Engineer: The target is an ArsR family transcriptional regulator from Actinomycetes.

Target sequence: MAINHEGGRCVSADVAAGIPPAVALFHSLADETRLRIVQRLARGEARVVDLTAELGLAQSTVSKHLACLRDCGLVDYRAEGRQSFYALVRPELMDLLAATEQLLSATGHAVALCPVHGPGQ

Starting minibinder: SAEDQIRRVFRAMEDLAEDILDSSGMSDDDKEEQRKLLIEAMEEFFKFLVDDREVLRLFRELAKEES

Modelled complex:
Amino acid sequence: MAINHEGGRCVSADVAAGIPPAVALFHSLADETRLRIVQRLARGEARVVDLTAELGLAQSTVSKHLACLRDCGLVDYRAEGRQSFYALVRPELMDLLAATEQLLSATGHAVALCPVHGPGQ
Amino acid sequence: SAEDQIRRVFRAMEDLAEDILDSSGMSDDDKEEQRKLLIEAMEEFFKFLVDDREVLRLFRELAKEES
Repeated sequence: MAINHEGGRCVSADVAAGIPPAVALFHSLADETRLRIVQRLARGEARVVDLTAELGLAQSTVSKHLACLRDCGLVDYRAEGRQSFYALVRPELMDLLAATEQLLSATGHAVALCPVHGPGQ
Repeated sequence: SAEDQIRRVFRAMEDLAEDILDSSGMSDDDKEEQRKLLIEAMEEFFKFLVDDREVLRLFRELAKEES
């Protein structure tokens, strides 16, 4: 069984506890570290080593969050040799990130959810 | 306007949730049963994304219209 109380919920743990899948989805996205990983993958695919270097996270932390994101159907990977390149696989999630960025910009807040559209990297 | 953009975020959350539900093999009856709980989960996630009292108030108003 995956994560209890360790920086957000994993969809598989929530489903095992009887929480509906769509509800568990939004619970899983409400994690700062997991959302940072999602934001990075919105710019393009990445390996675990890329995410650890760019986000300053431990490999075990990145792997754990990717497993949770994959379990909820938000990410998947393609194998290339011995490397796995993770990517976002739901256009709806990309739409959500873009819509949120536009809302934050319109209300005068700087947006960090979609770095491609942010106020300047 | 801010209201239009909040509506777009709400719609995007619904689209994402619907896509996940369709992928799960869940029946139409089970999907309908989830809608009330979904609204609460969407609001909690929205608060996590946008810590703005006025924006959250408008989101809640839109959520009432959809329920």

Analyst: Every structure and outcome here is predicted, and none comes from a binding measurement.

Engineer: The first round puts Q5→L and L37→E into the binder. What happens?

Analyst: The pair outperforms the starting design in silico and becomes the running best. Q5 rests against target L103, and leucine adds target Q102, plausibly suiting that greasy patch better. On the binder's second helix, position 37 trades target P20 for V23, while binder M26 loses target P21. Neither mutation can be credited alone.

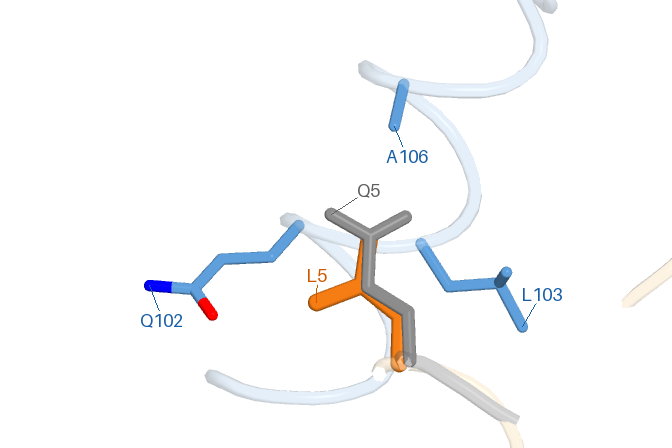
Q5→L beside target Q102, L103 and A106, with the old side chain gray, the new one orange and target residues blue. In every panel, a dashed line is a polar contact in that particular model; the text follows the consensus of the predictions, so the two can differ.

Engineer: What about L21→M with S23→E, both on the binder's first helix?

Analyst: This outperforms the running best in silico, so both carry forward. Methionine only brushes target A22, where leucine sits more snugly. S23 grazes target R90 in the running best, whereas the longer, negative glutamate forms a salt bridge with it, the likelier source of the gain.

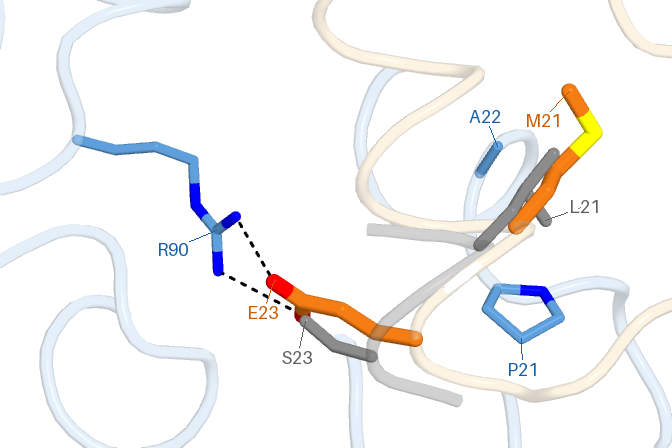
L21→M and S23→E with target P21, A22 and R90.

Engineer: Next, A17→P and Q34→E?

Analyst: They underperform badly in silico, and no reliable binding arrangement emerges. Binder A17 lies lightly against target A22 and F26, and binder Q34 leans on target P20. Proline lacks the backbone hydrogen a helix needs, so it may distort the first helix.

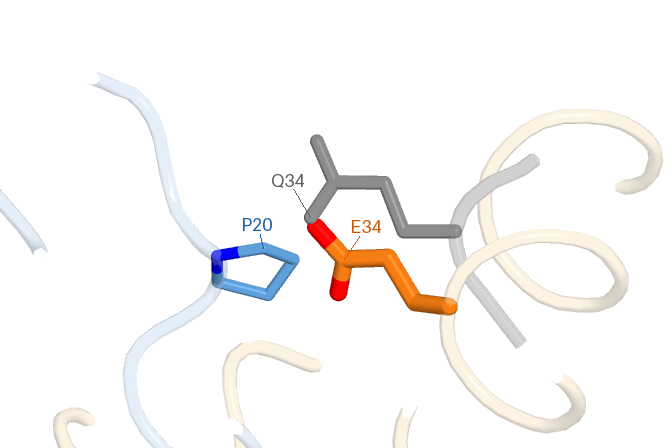
Q34→E near target P20.

Engineer: How do A12→N and D52→H fare?

Analyst: Far behind: the variant underperforms in silico and cannot be placed with confidence. Binder A12 sits against target L96, an awkward neighbor for polar asparagine. D52, in a binder loop, hydrogen-bonds to target H109, which histidine may fail to reproduce. Either change could be responsible.

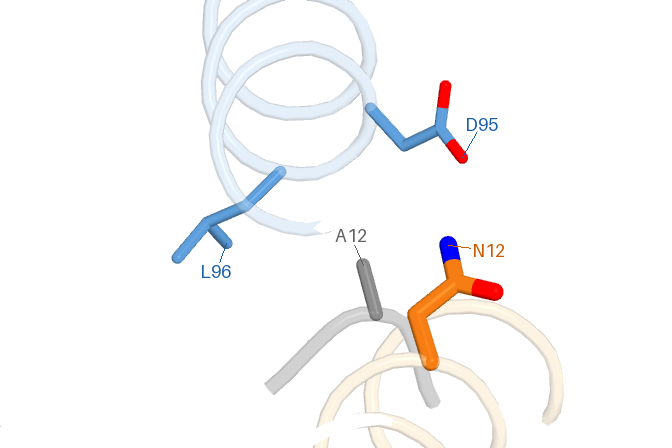
A12→N, laid onto the earlier design's pose, with target D95 and L96.

Engineer: And I20→M with F45→I?

Analyst: That combination underperforms heavily in silico, leaving the complex uncertain. Binder I20 contacts target P21 and R90, while F45, on the second helix, nestles among target F26, L29, A30 and L35. Isoleucine branches close to the backbone and may fit that hollow poorly, though the flexible methionine could also contribute.

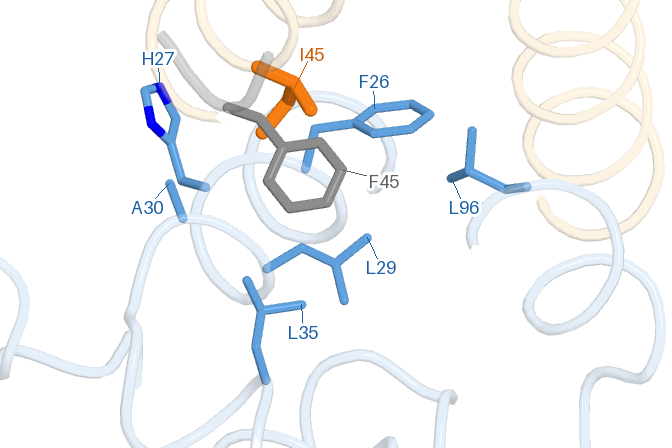
F45→I among target F26, L29, A30 and L35.

Engineer: Suppose the binder takes E23→R and V50→P.

Analyst: It underperforms in silico by a wide margin, without a dependable pose. Arginine replaces the acidic partner of target R90 with a like charge. Proline may also reshape the binder loop where V50 meets target L104.

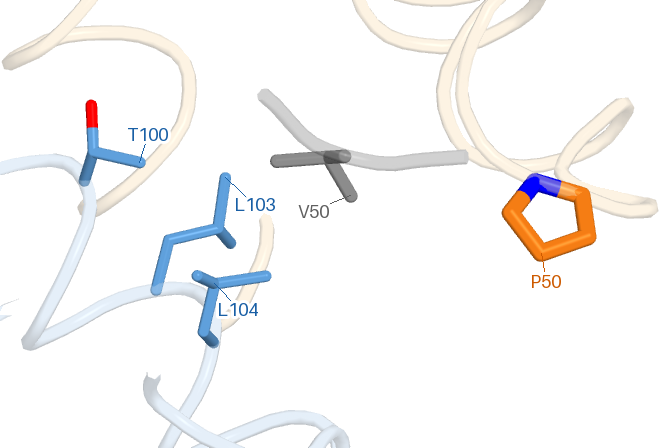
V50→P, laid onto the earlier design's pose, with target T100, L103 and L104.

Engineer: What do Q34→M and V50→T do?

Analyst: They underperform in silico, so the running best stands. Methionine keeps glutamine's contact with target P20. Threonine resembles valine in shape but carries a hydroxyl, and it only skims target L104 and H109, suggesting that this spot prefers a nonpolar side chain. Binder S24 also loses target P21.

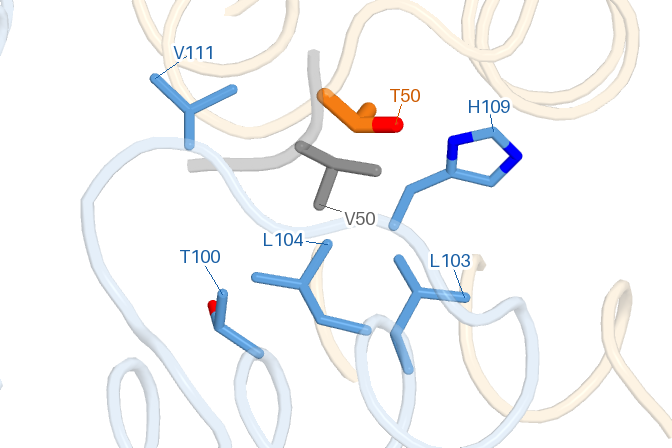
V50→T near target L103, L104 and H109.

Engineer: Back on the first helix, how about M13→Y and L16→M?

Analyst: In silico this underperforms severely, with no trustworthy placement. Binder M13 lies against target F26 and L96, and binder L16 against target L25, R90 and E92. A rigid, hydroxyl-bearing ring may not fit where methionine can bend, although the two mutations cannot be separated.

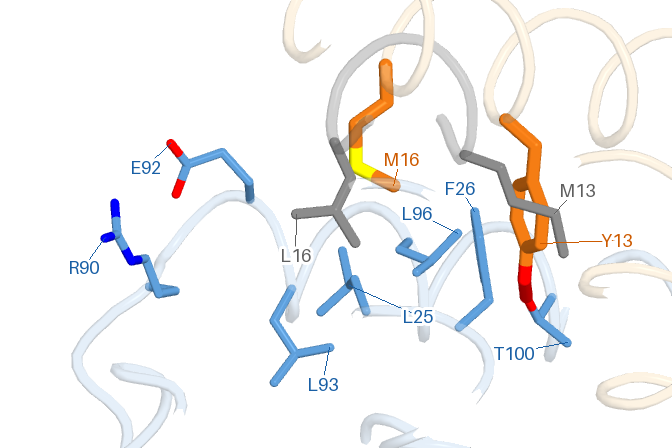
M13→Y and L16→M with target L25, F26, E92 and L96.

Engineer: And if the round combines A17→Q with D19→N?

Analyst: The result underperforms greatly in silico, and its binding mode is unresolved. Asparagine removes the negative charge that binder D19 holds near target E92, which should be harmless. Suspicion falls more on glutamine, a larger, polar group where binder A17 faces target A22 and F26.

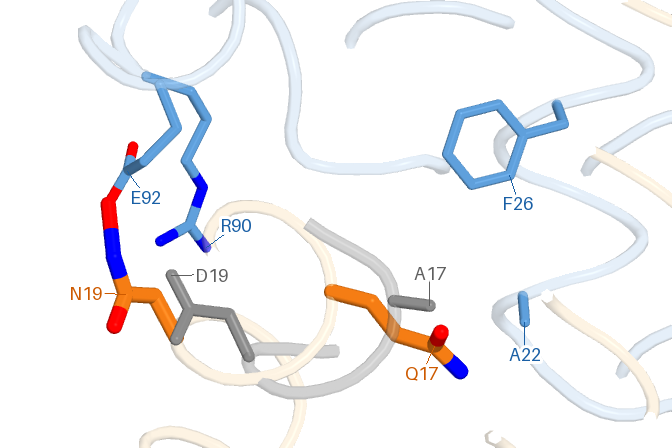
A17→Q and D19→N with target A22, F26, R90 and E92.

Engineer: What comes of A17→N with F45→Y?

Analyst: The pair underperforms sharply in silico and yields no convincing complex. Asparagine again brings a polar group toward target F26. Tyrosine keeps the ring of binder F45 but adds a hydroxyl among target F26, L29, A30 and L35, where it may lack room or a partner.

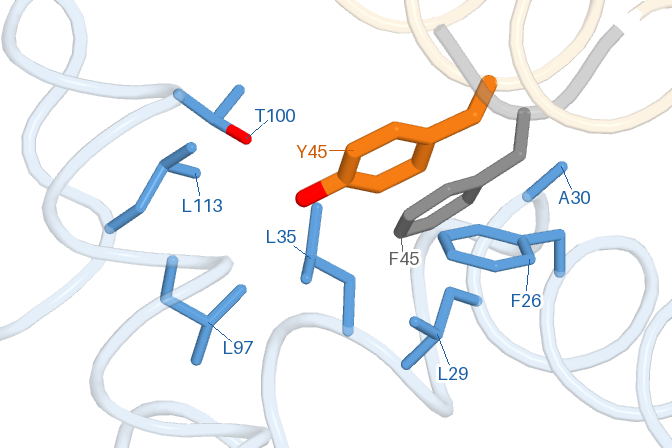
F45→Y among target F26, L29, A30 and L35.

Engineer: Now D19→S and M42→T?

Analyst: These underperform by a long way in silico. Serine removes the like-charge pairing with target E92 and hydrogen-bonds to target R90, which looks helpful. But threonine no longer reaches target F26 as binder M42 does, and binder S24 and A41 lose target P21 and V23. The lost nonpolar packing probably dominates.

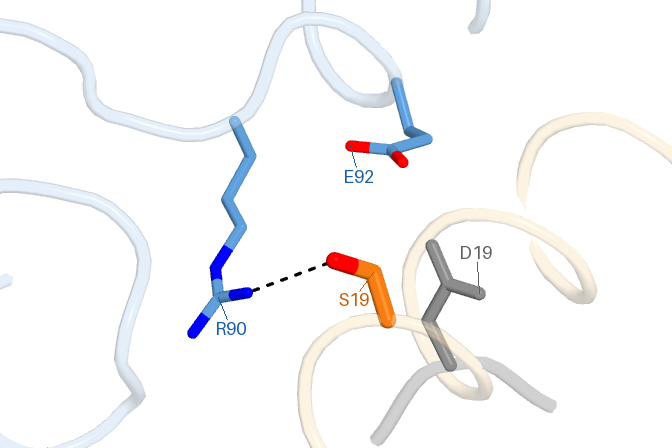
D19→S beside target R90 and E92.

Engineer: Where do A17→D and A41→L land?

Analyst: Far below the running best: they underperform in silico, with no credible docked structure. Aspartate would put a charge beside target F26, and leucine adds bulk where binder A41 meets target V23. Every replacement of A17 so far fares badly, hinting at a tight space, but each comes with a second mutation.

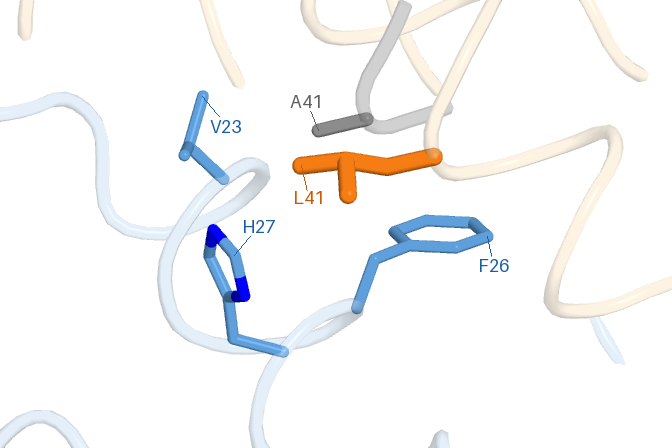
A41→L with target V23, F26 and H27.

Engineer: How does the binder take I6→Y and D51→N?

Analyst: It underperforms in silico. Tyrosine keeps isoleucine's contact with target L103 and adds T107, while asparagine gives up the faint touch of binder D51 on target H109. Elsewhere, binder F45 loses target A30 and binder S24 loses target P21, so the larger ring may shift the fit.

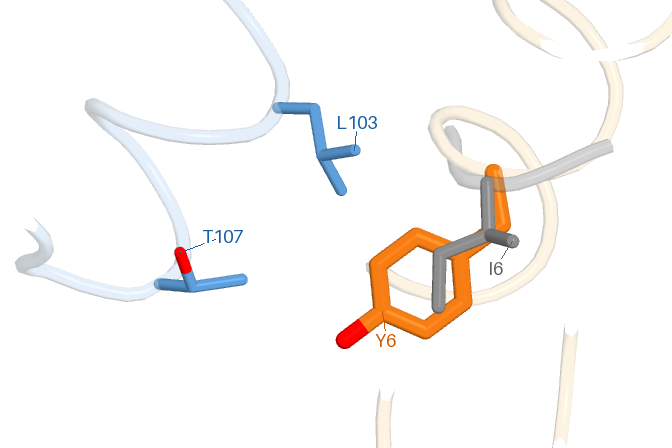
I6→Y beside target L103 and T107.

Engineer: What about E23→Y alongside F48→L?

Analyst: The running best stays, as this underperforms in silico. Tyrosine merely brushes target R90, forfeiting the salt bridge. At binder position 48, leucine retains target A30 and L35 but exchanges E32 for D31. The missing charge pair is a plausible cause, though the smaller side chain may matter too.

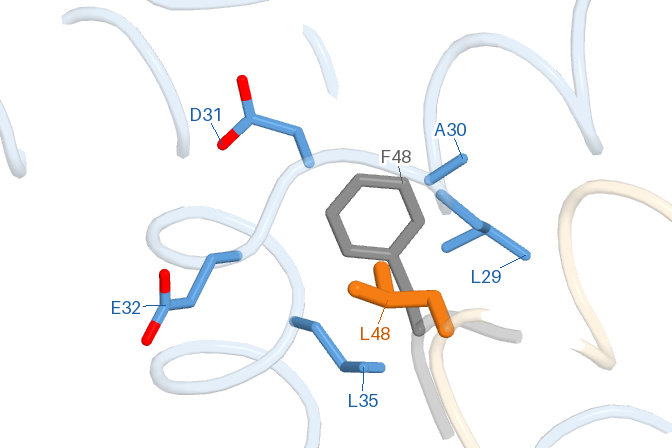
F48→L with target A30, D31, E32 and L35.

Engineer: And M13→V with V55→H?

Analyst: In silico, the variant underperforms drastically and has no well-defined pose. Valine may be too short to span target F26 and L96 as binder M13 does. Histidine puts a polar ring where V55, on the binder's third helix, meets target T107. Neither effect is isolated.

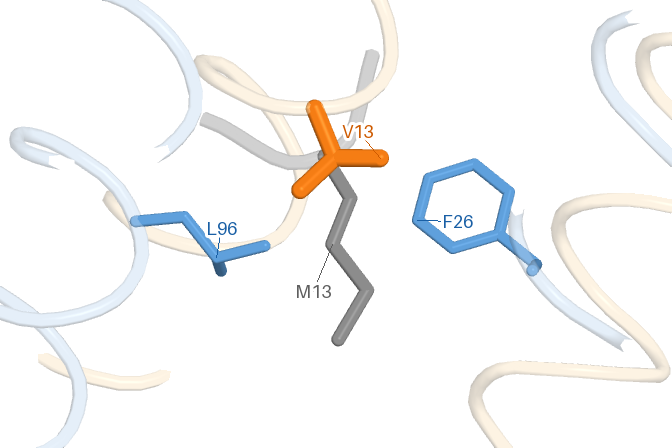
M13→V, laid onto the earlier design's pose, with target F26 and L96.

Engineer: What happens with D19→A and V55→A?

Analyst: They outperform the running best in silico, and both are kept. Alanine 19 still touches target E92, without aspartate's repulsion, and suits a helix. Alanine 55 lets go of target T107, while binder A17 settles onto target F26 and binder V50 gains target L103. Charge relief may help, but asparagine and serine also offer it, in pairs that fare badly, so it guarantees nothing.

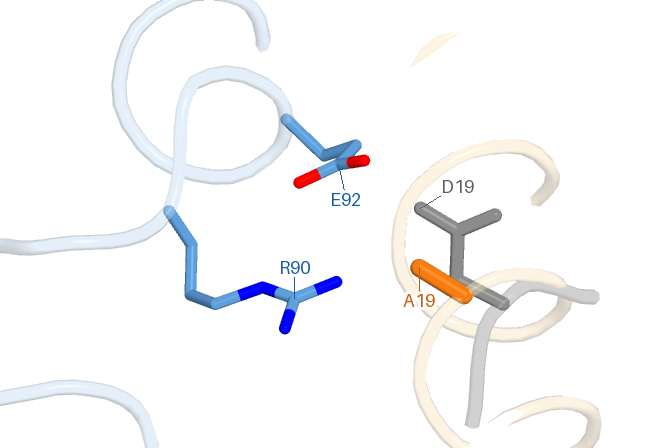
D19→A beside target R90 and E92.

Engineer: From there, D15→L and D52→R?

Analyst: This round underperforms in silico and is set aside. Binder position 15 hardly touches target E92 either way. Arginine abandons the hydrogen bond from binder D52 to target H109 and leans on T107 instead. That loss may outweigh the new contacts of binder L16, I20 and L38 with target F26, A22 and V23, respectively; binder E37 also slips off target P20.

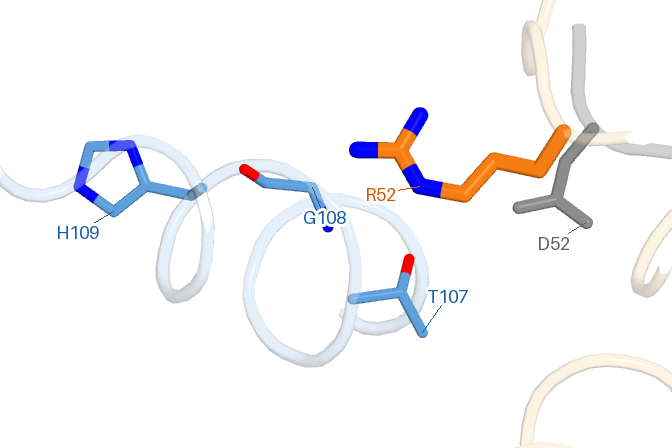
D52→R near target T107, G108 and H109.

Engineer: And L38→T with F45→L?

Analyst: The variant roughly ties in silico, leaving the running best in place. Threonine loosens binder L38's hold on target A22 and F26. Leucine 45 keeps target F26, L29 and A30 but loses L35. Other contacts come and go, including a gain between binder A41 and target F26 that may compensate. An aromatic ring therefore seems dispensable at 45.

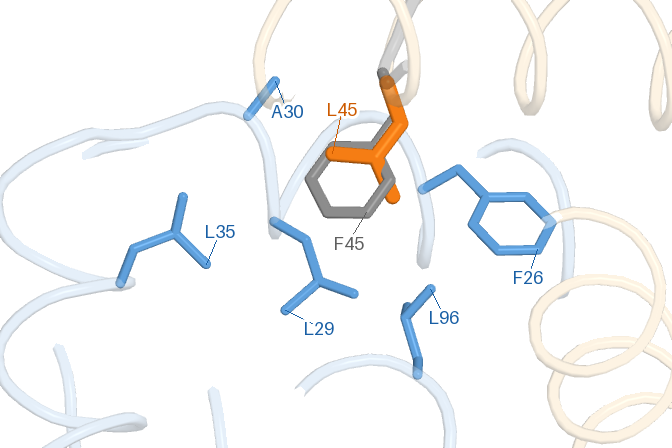
F45→L among target F26, L29, A30 and L35.

Engineer: Which design is best overall?

Analyst: The one carrying Q5→L, D19→A, L21→M, S23→E, L37→E and V55→A. It far outperforms the start in silico, with a confidently predicted interface.

Final sequence: SAEDLIRRVFRAMEDLAEAIMDESGMSDDDKEEQRKELIEAMEEFFKFLVDDREALRLFRELAKEES

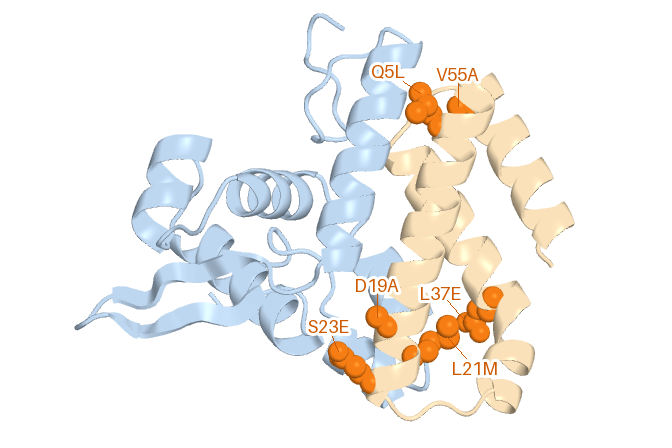
The whole final complex, with the target pale blue, the binder pale orange and side chains that differ from the start as orange spheres.

Engineer: So what does this target want from a binder?

Analyst: The predictions favor a nonpolar face built from two helices. Binder M13, A17, L38, M42 and F45 surround target F26, while binder L16 covers target L25 and L93. Binder L5, I6, V9, F46 and V50 gather around target L103, and binder F48 reaches target A30 and L35. Methionine seems suited to binder positions 13 and 42, alanine to 12, 17 and 41, and phenylalanine or leucine to 45.

At the edges, they favor acidic binder residues at 23, for target R90, and at 52, for target H109, with neutral alanine at 19 beside target E92. They argue against proline at 17 or 50, polar groups in the nonpolar core, extra bulk at the small alanine sites and like charges facing each other. Because the mutations come in pairs, each single-position preference remains an inference.